Client: The target is a bacterial type II toxin-antitoxin system RelE/ParE family toxin.

Target sequence: MKIFKNKWFAKFAREKGILDTDLCETVKDAESGLIDADYGGGVIKQRIARPNEGKSGGFRSIVLYRAKEKAFFVYGFPKKDKDNIKTDEIRWFKKMAKSTFALSEEQLEQLITTGNFIPVEPNEND

Starting minibinder: MSEEENEPIELVILMDSALYGISKKARGDEDKKEEFIKKFNKIMDNENATVEERKKLIKKILE

Co-folded model of the target and the binder:
Amino acid sequence: MKIFKNKWFAKFAREKGILDTDLCETVKDAESGLIDADYGGGVIKQRIARPNEGKSGGFRSIVLYRAKEKAFFVYGFPKKDKDNIKTDEIRWFKKMAKSTFALSEEQLEQLITTGNFIPVEPNEND
Amino acid sequence: MSEEENEPIELVILMDSALYGISKKARGDEDKKEEFIKKFNKIMDNENATVEERKKLIKKILE
Repeated sequence: MKIFKNKWFAKFAREKGILDTDLCETVKDAESGLIDADYGGGVIKQRIARPNEGKSGGFRSIVLYRAKEKAFFVYGFPKKDKDNIKTDEIRWFKKMAKSTFALSEEQLEQLITTGNFIPVEPNEND
Repeated sequence: MSEEENEPIELVILMDSALYGISKKARGDEDKKEEFIKKFNKIMDNENATVEERKKLIKKILE
């Protein structure tokens, strides 16, 4: 499983104190079948797993997800700001998923080199 | 390389920068964000337009 974040999510995560290990746990939940919402087209909403919050009220993420292959964190929001992403937002993320999953491995490496996608590094000690 | 071979890269870059540009222009205003996204979805839904034409339209809105 390869995990990435885009520029928007990297900024969001940095501002909110969301760690790469939190994102790895979020994907582990999805791989075990725990998906908060499945909008179709590879677009899922996931609750971000955060040990210090200890509560269900933290942050939500929009992930472009292909099981056992790749996950791309592309958007996020606090639960306090309501859980609604709108129909037009869902349409947008489905378009992002279509284009993102059409990338070859070479094209993906190119976007990593340019900083458009940032690899999420799992904790090797776990 | 033809532009068609690079289309997925160009679309991903376009959509990522559009998402970031909406955040700057809307400045937390959810109504403005929705208006931008509706315009962008219409642009991207036009299959008769080339990627470059769609890119130009989105860039003009985000100026």

Consultant: Every structure here, and every gain, loss or lack of change, is computed rather than measured.

Client: What about M15V, K33I and M44D in the binder? Both methionines touch target W92 and K95, M15 also meets M96, and K33 bonds to target Y75 and E89.

Consultant: Computed binding drops sharply, so the start remains the working design. No reliable complex emerges. Lost packing and lost polar bonds may both contribute.

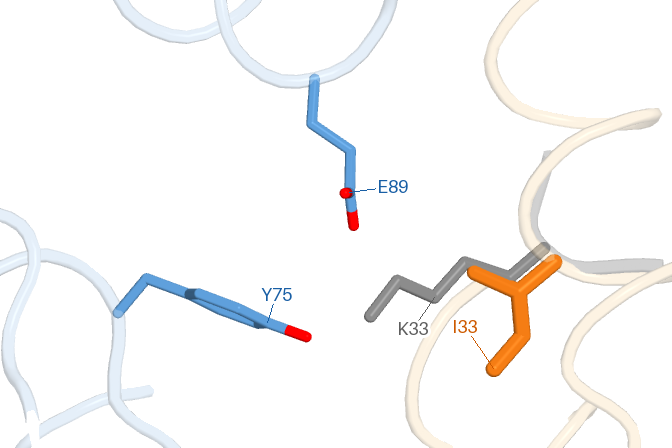
K33I overlaid on the earlier pose near target Y75 and E89, with the old side chain gray, the new orange and the target blue. Only one of the repeated predictions is pictured each time, with dashes for its possible hydrogen bonds; a bond that most other predictions lack is treated as absent in the text.

Client: And P8L, N41E and M44D? P8 touches target A102, N41 hydrogen-bonds to target D88's backbone, and both N41 and M44 contact target W92.

Consultant: This mutant ranks lower. L8 adds target L103, while E41 and D44 form salt bridges with target R91 and K95. These apparently cannot repay the lost W92 packing and backbone bond.

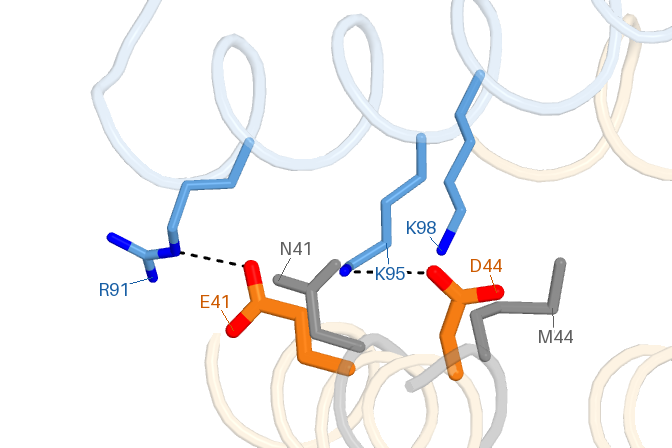
N41E and M44D near target R91, K95 and K98, with the old binder overlaid on the new pose.

Client: How about L11Y, I13W and D45Q? The old residues respectively graze target S99, touch L111 and pair with K95.

Consultant: The predicted effect is strongly negative, with no dependable placement. The bulky rings may crowd the interface, and glutamine cannot keep the salt bridge.

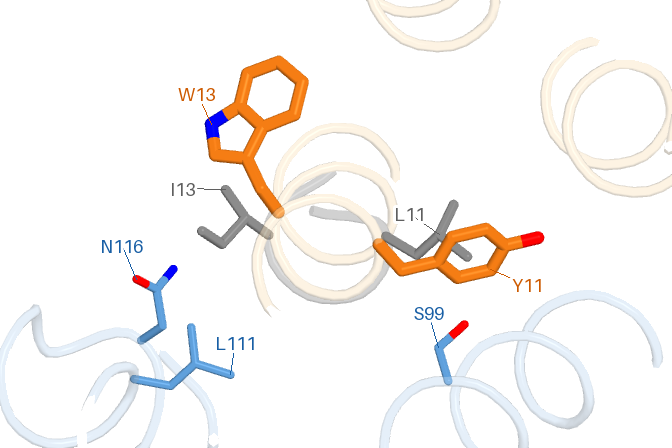
I13W and L11Y overlaid on the earlier pose near target S99, L111 and N116.

Client: What of M15L and E30D? M15 lies against target W92, K95 and M96, and E30 sits near the like-charged target E89.

Consultant: The ranking barely moves, so neither is kept. Leucine preserves those contacts, suggesting it substitutes well, while D30 finds no lasting partner.

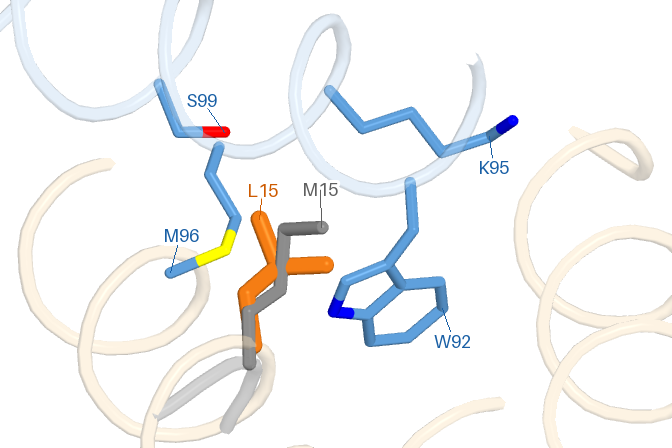
M15L beside target W92, K95, M96 and S99.

Client: And I13V with D45R? I13 touches target L111, and D45 pairs with target K95.

Consultant: This is a much poorer predicted binder. V13 hardly reaches L111, and R45 trades the salt bridge for a position near positive target R91. Looser packing and repulsion are both plausible causes.

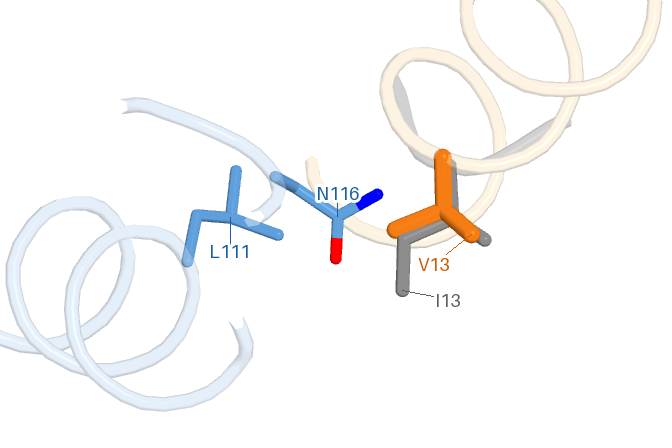
I13V beside target L111 and N116.

Client: What about M15L, D16N and I37L? M15 contacts target W92, K95 and M96, D16 hydrogen-bonds to target N6, and I37 touches target D88 and E89.

Consultant: These edits are expected to help and enter the working design. L15 adds a backbone hydrogen bond to W92, L37 reaches that tryptophan too, and N16 keeps the N6 bond. Fuller engagement of W92 may explain it, though no edit is isolated.

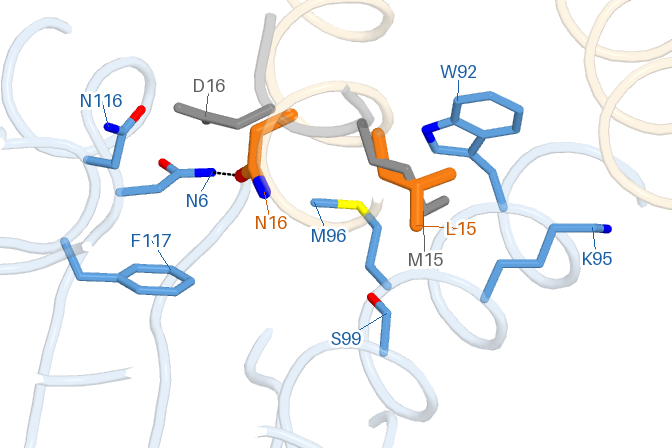
M15L and D16N among target residues including N6, W92, K95 and M96.

Client: Next, S2T, I22A and E30D? S2 and I22 lack stable target contacts, while E30 now pairs with target K82, near E89.

Consultant: Computed binding goes up, and all three carry forward. D30 keeps K82 and touches target K86, which also pairs with binder D31. That may help, but E30D was in an earlier neutral mutant, and T2 and A22, still without partners, could act indirectly.

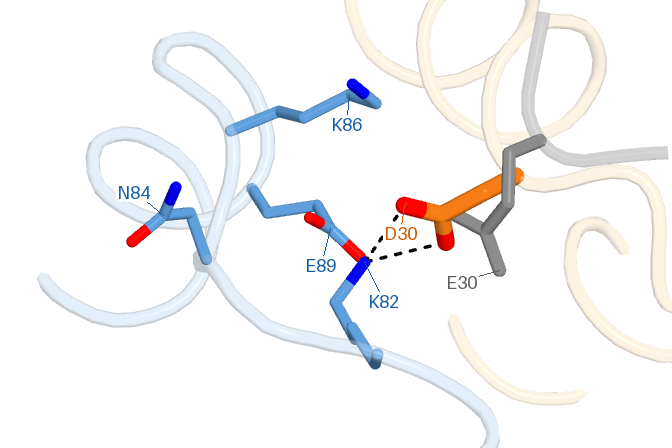
E30D near target K82, N84, K86 and E89.

Client: How do binder edits N6R and F40M fare? Binder N6 has no regular partner, and F40 rests on target W92.

Consultant: The mutant ranks higher and becomes the working design. R6 only brushes target Q110, and M40 still rests on W92, so the contacts don't explain the gain.

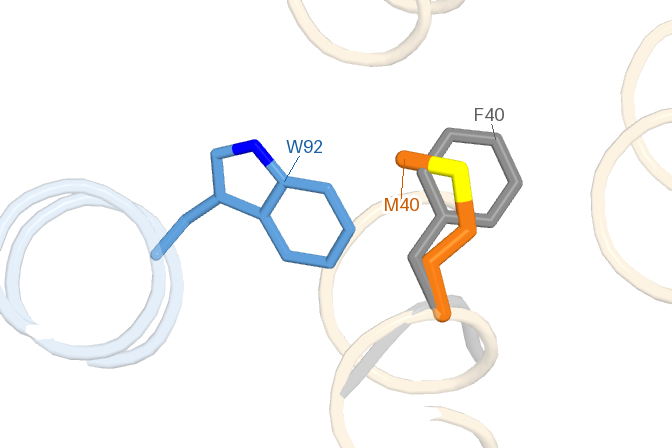
F40M beside target W92.

Client: And L11E, E34S and L57K? L11 touches target S99, E34 contacts target K86 and D88, and L57, on the third helix, has no target partner.

Consultant: The predicted effect is neutral, so the working design stays. E11 hydrogen-bonds to S99, S34 largely loses contact, and K57 makes none. Removing an acid near target D88 and E89 may offset the lost contacts.

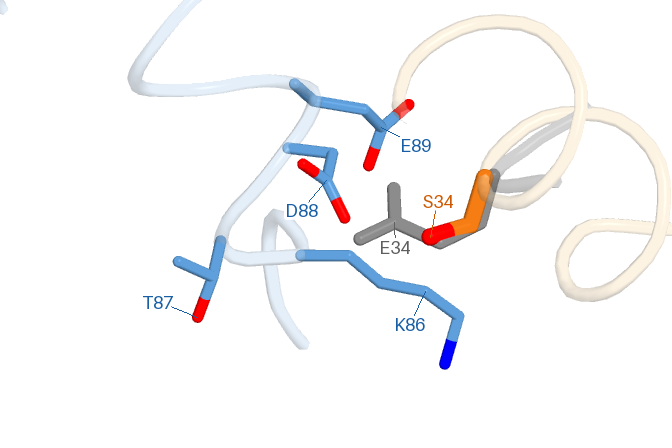
E34S near target K86, T87, D88 and E89.

Client: What about P8L, L11E and Y20A? The old residues touch target Q107, S99 and W8, respectively.

Consultant: Computed binding holds level, and none is kept. L8 meets target S99, A102 and L103, and E11 bonds to S99. A20 still touches W8, suggesting the tyrosine ring is dispensable here.

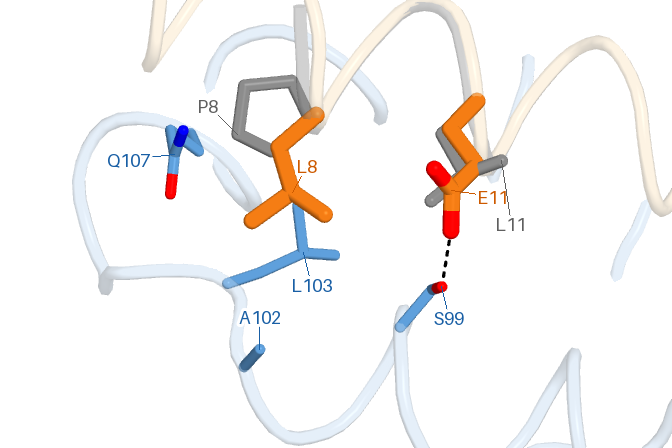
P8L and L11E near target S99, A102, L103 and Q107.

Client: And L15M, N16S and L37M? Both leucines contact target W92, while N16 bonds to target N6 and touches W8 and M96.

Consultant: It ranks about the same and is set aside. Both methionines retain W92, while S16 barely reaches its neighbors, so the bond to target N6 seems nonessential.

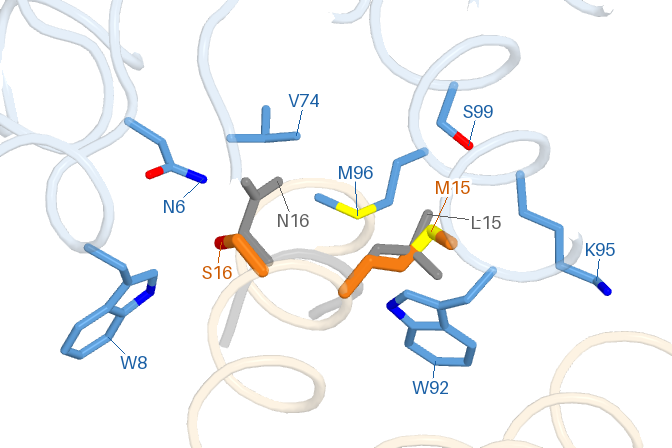
L15M and N16S among target residues including N6, W8, W92 and M96.

Client: What of I13L and N41I? I13 touches target L111 and N116, and N41 hydrogen-bonds to target D88 and K95.

Consultant: The pair is expected to hurt. L13 keeps the same partners, whereas I41 makes packing contacts but loses the hydrogen bonds. That loss is the likelier cause, although a contribution from I13L remains possible.

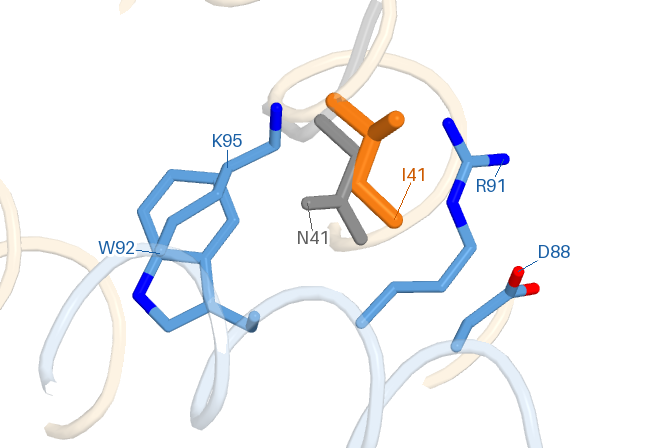
N41I beside target D88, R91, W92 and K95.

Client: How about I9V, A18G and L19Y? I9 touches target Q107, Q110 and L111, A18 meets target W92, and L19 nestles among target Y75, W92, F93 and M96.

Consultant: Predicted binding is essentially unchanged, and the working design stands. V9 loses Q110 and G18 barely meets W92, while Y19 keeps its packing and hydrogen-bonds to target E89. Gains and losses may cancel.

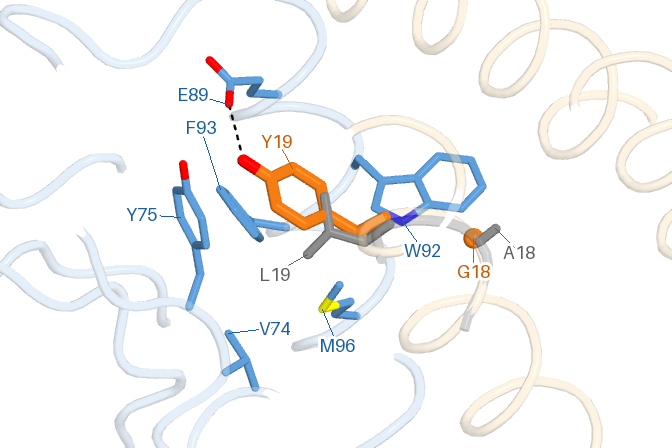
L19Y and A18G near target Y75, E89, W92, F93 and M96.

Client: And E5Q, D30Y and I61V? E5's backbone bonds to target Q107, D30 pairs with target K82, and I61 has no stable target contact.

Consultant: This is a comparable predicted binder and isn't adopted. Q5 retains the backbone bond. Y30 contacts target D81 and N84, perhaps compensating for the lost salt bridge.

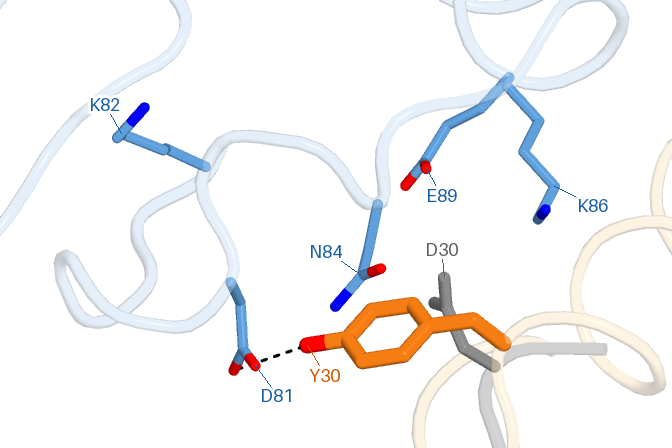
D30Y near target D81, K82, N84, K86 and E89.

Client: What about S23I and R54K? S23 grazes target Y75, and R54 has no target partner.

Consultant: They are expected to make little difference, so neither stays. I23 settles against Y75 as binder L19 loses it, which looks like an even exchange.

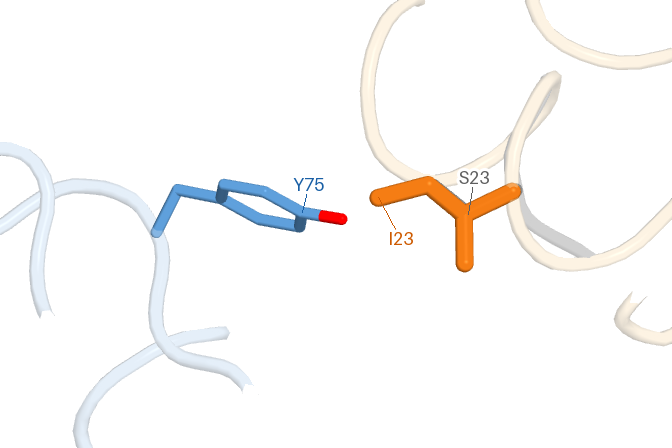
S23I beside target Y75.

Client: And V12R, L15V and Y20R? V12 sits among target S99, L103, L111 and F117, L15 contacts target W92, K95 and M96, and Y20 touches target W8.

Consultant: The mutant ranks far lower, without a trustworthy bound structure. A long, charged arginine probably fits poorly in V12's mostly nonpolar site. Valine at 15, shorter and less suited to helices, also appeared in an earlier sharp drop, but is never isolated.

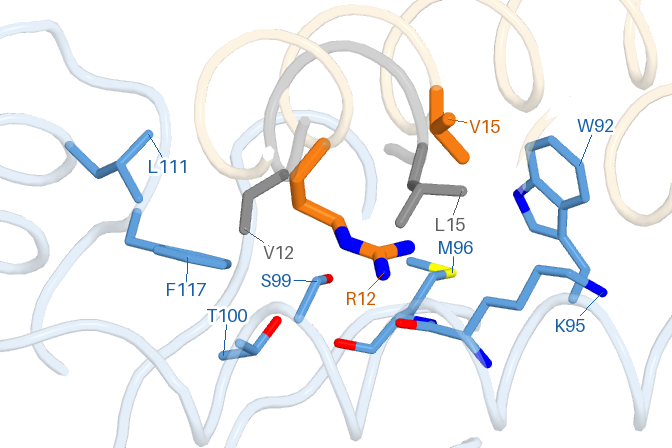
V12R and L15V overlaid on the earlier pose near target W92, M96, S99, L111 and F117.

Client: What of A18G with E34S? A18 touches target W92, and E34 contacts target K86 and D88.

Consultant: Computed binding stays about level, and neither is retained. G18 only skims W92, and S34 keeps just K86, suggesting neither original side chain is crucial.

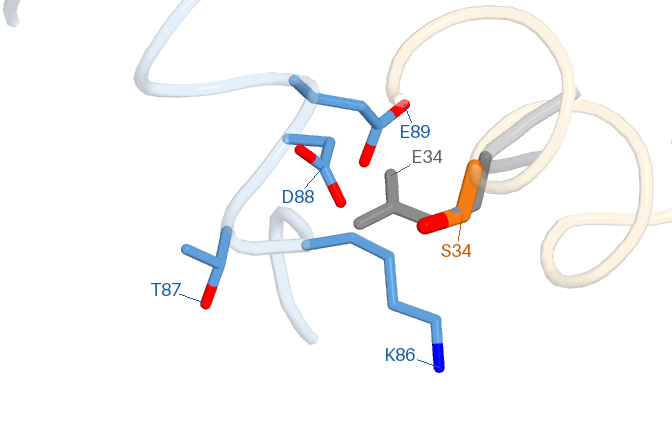
E34S beside target K86, T87, D88 and E89.

Client: And K33F with E34S? K33 hydrogen-bonds to target Y75 and pairs with E89, while E34 lies against target K86 and D88.

Consultant: The predicted effect is neutral, leaving the working design unchanged. S34 makes only glancing contact. F33 lies against Y75 and E89, so ring packing may replace lysine's polar bonds.

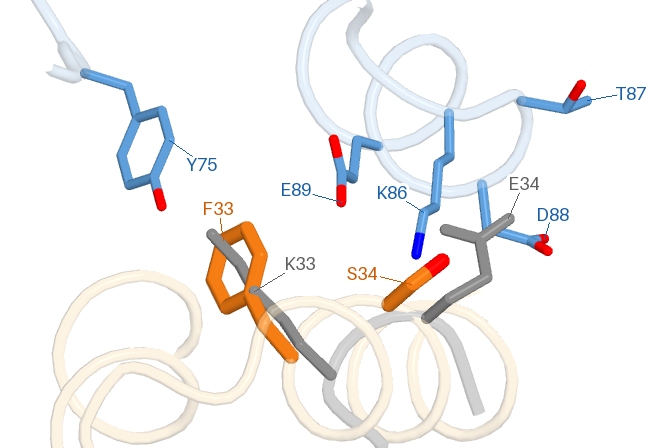
E34S and K33F near target Y75, K86, D88 and E89.

Client: Which design is best overall?

Consultant: The one carrying S2T, N6R, M15L, D16N, I22A, E30D, I37L and F40M. It is a far better predicted binder than the start, with a confidently modelled interface.

Final sequence: MTEEEREPIELVILLNSALYGASKKARGDDDKKEEFLKKMNKIMDNENATVEERKKLIKKILE

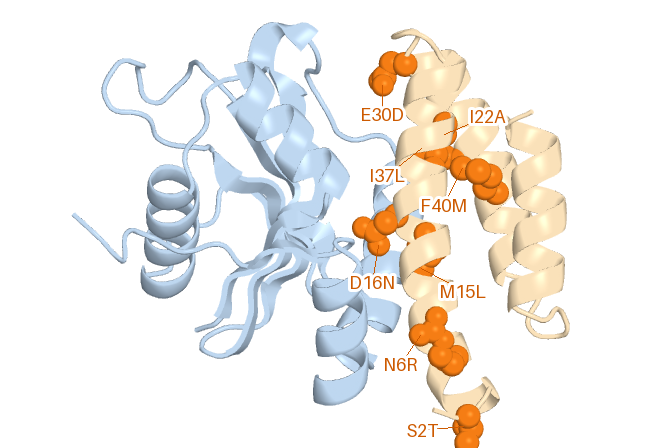
The final complex, with the target pale blue, the binder pale orange and side chains differing from the start as orange spheres.

Client: So what does this target want from a binder?

Consultant: The predictions favor nonpolar side chains around target W92, supplied by binder L15, L19, L37, M40 and M44, with leucine or methionine fitting at 15 and 37. Binder V12 and I13 cover a second nonpolar patch around target L111. They also favor a hydrogen-bonding asparagine at 41 facing target D88, an acid at 45 facing target K95, and possibly acids at 30 and 31 near target K82 and K86. Binder positions 18 and 34 appear tolerant.

Since the edits came in groups, the warnings are inferences: avoid arginine at 12, tryptophan or valine at 13, valine at 15, aspartate at 44, and giving up the hydrogen bonds at 41 or the negative charge at 45.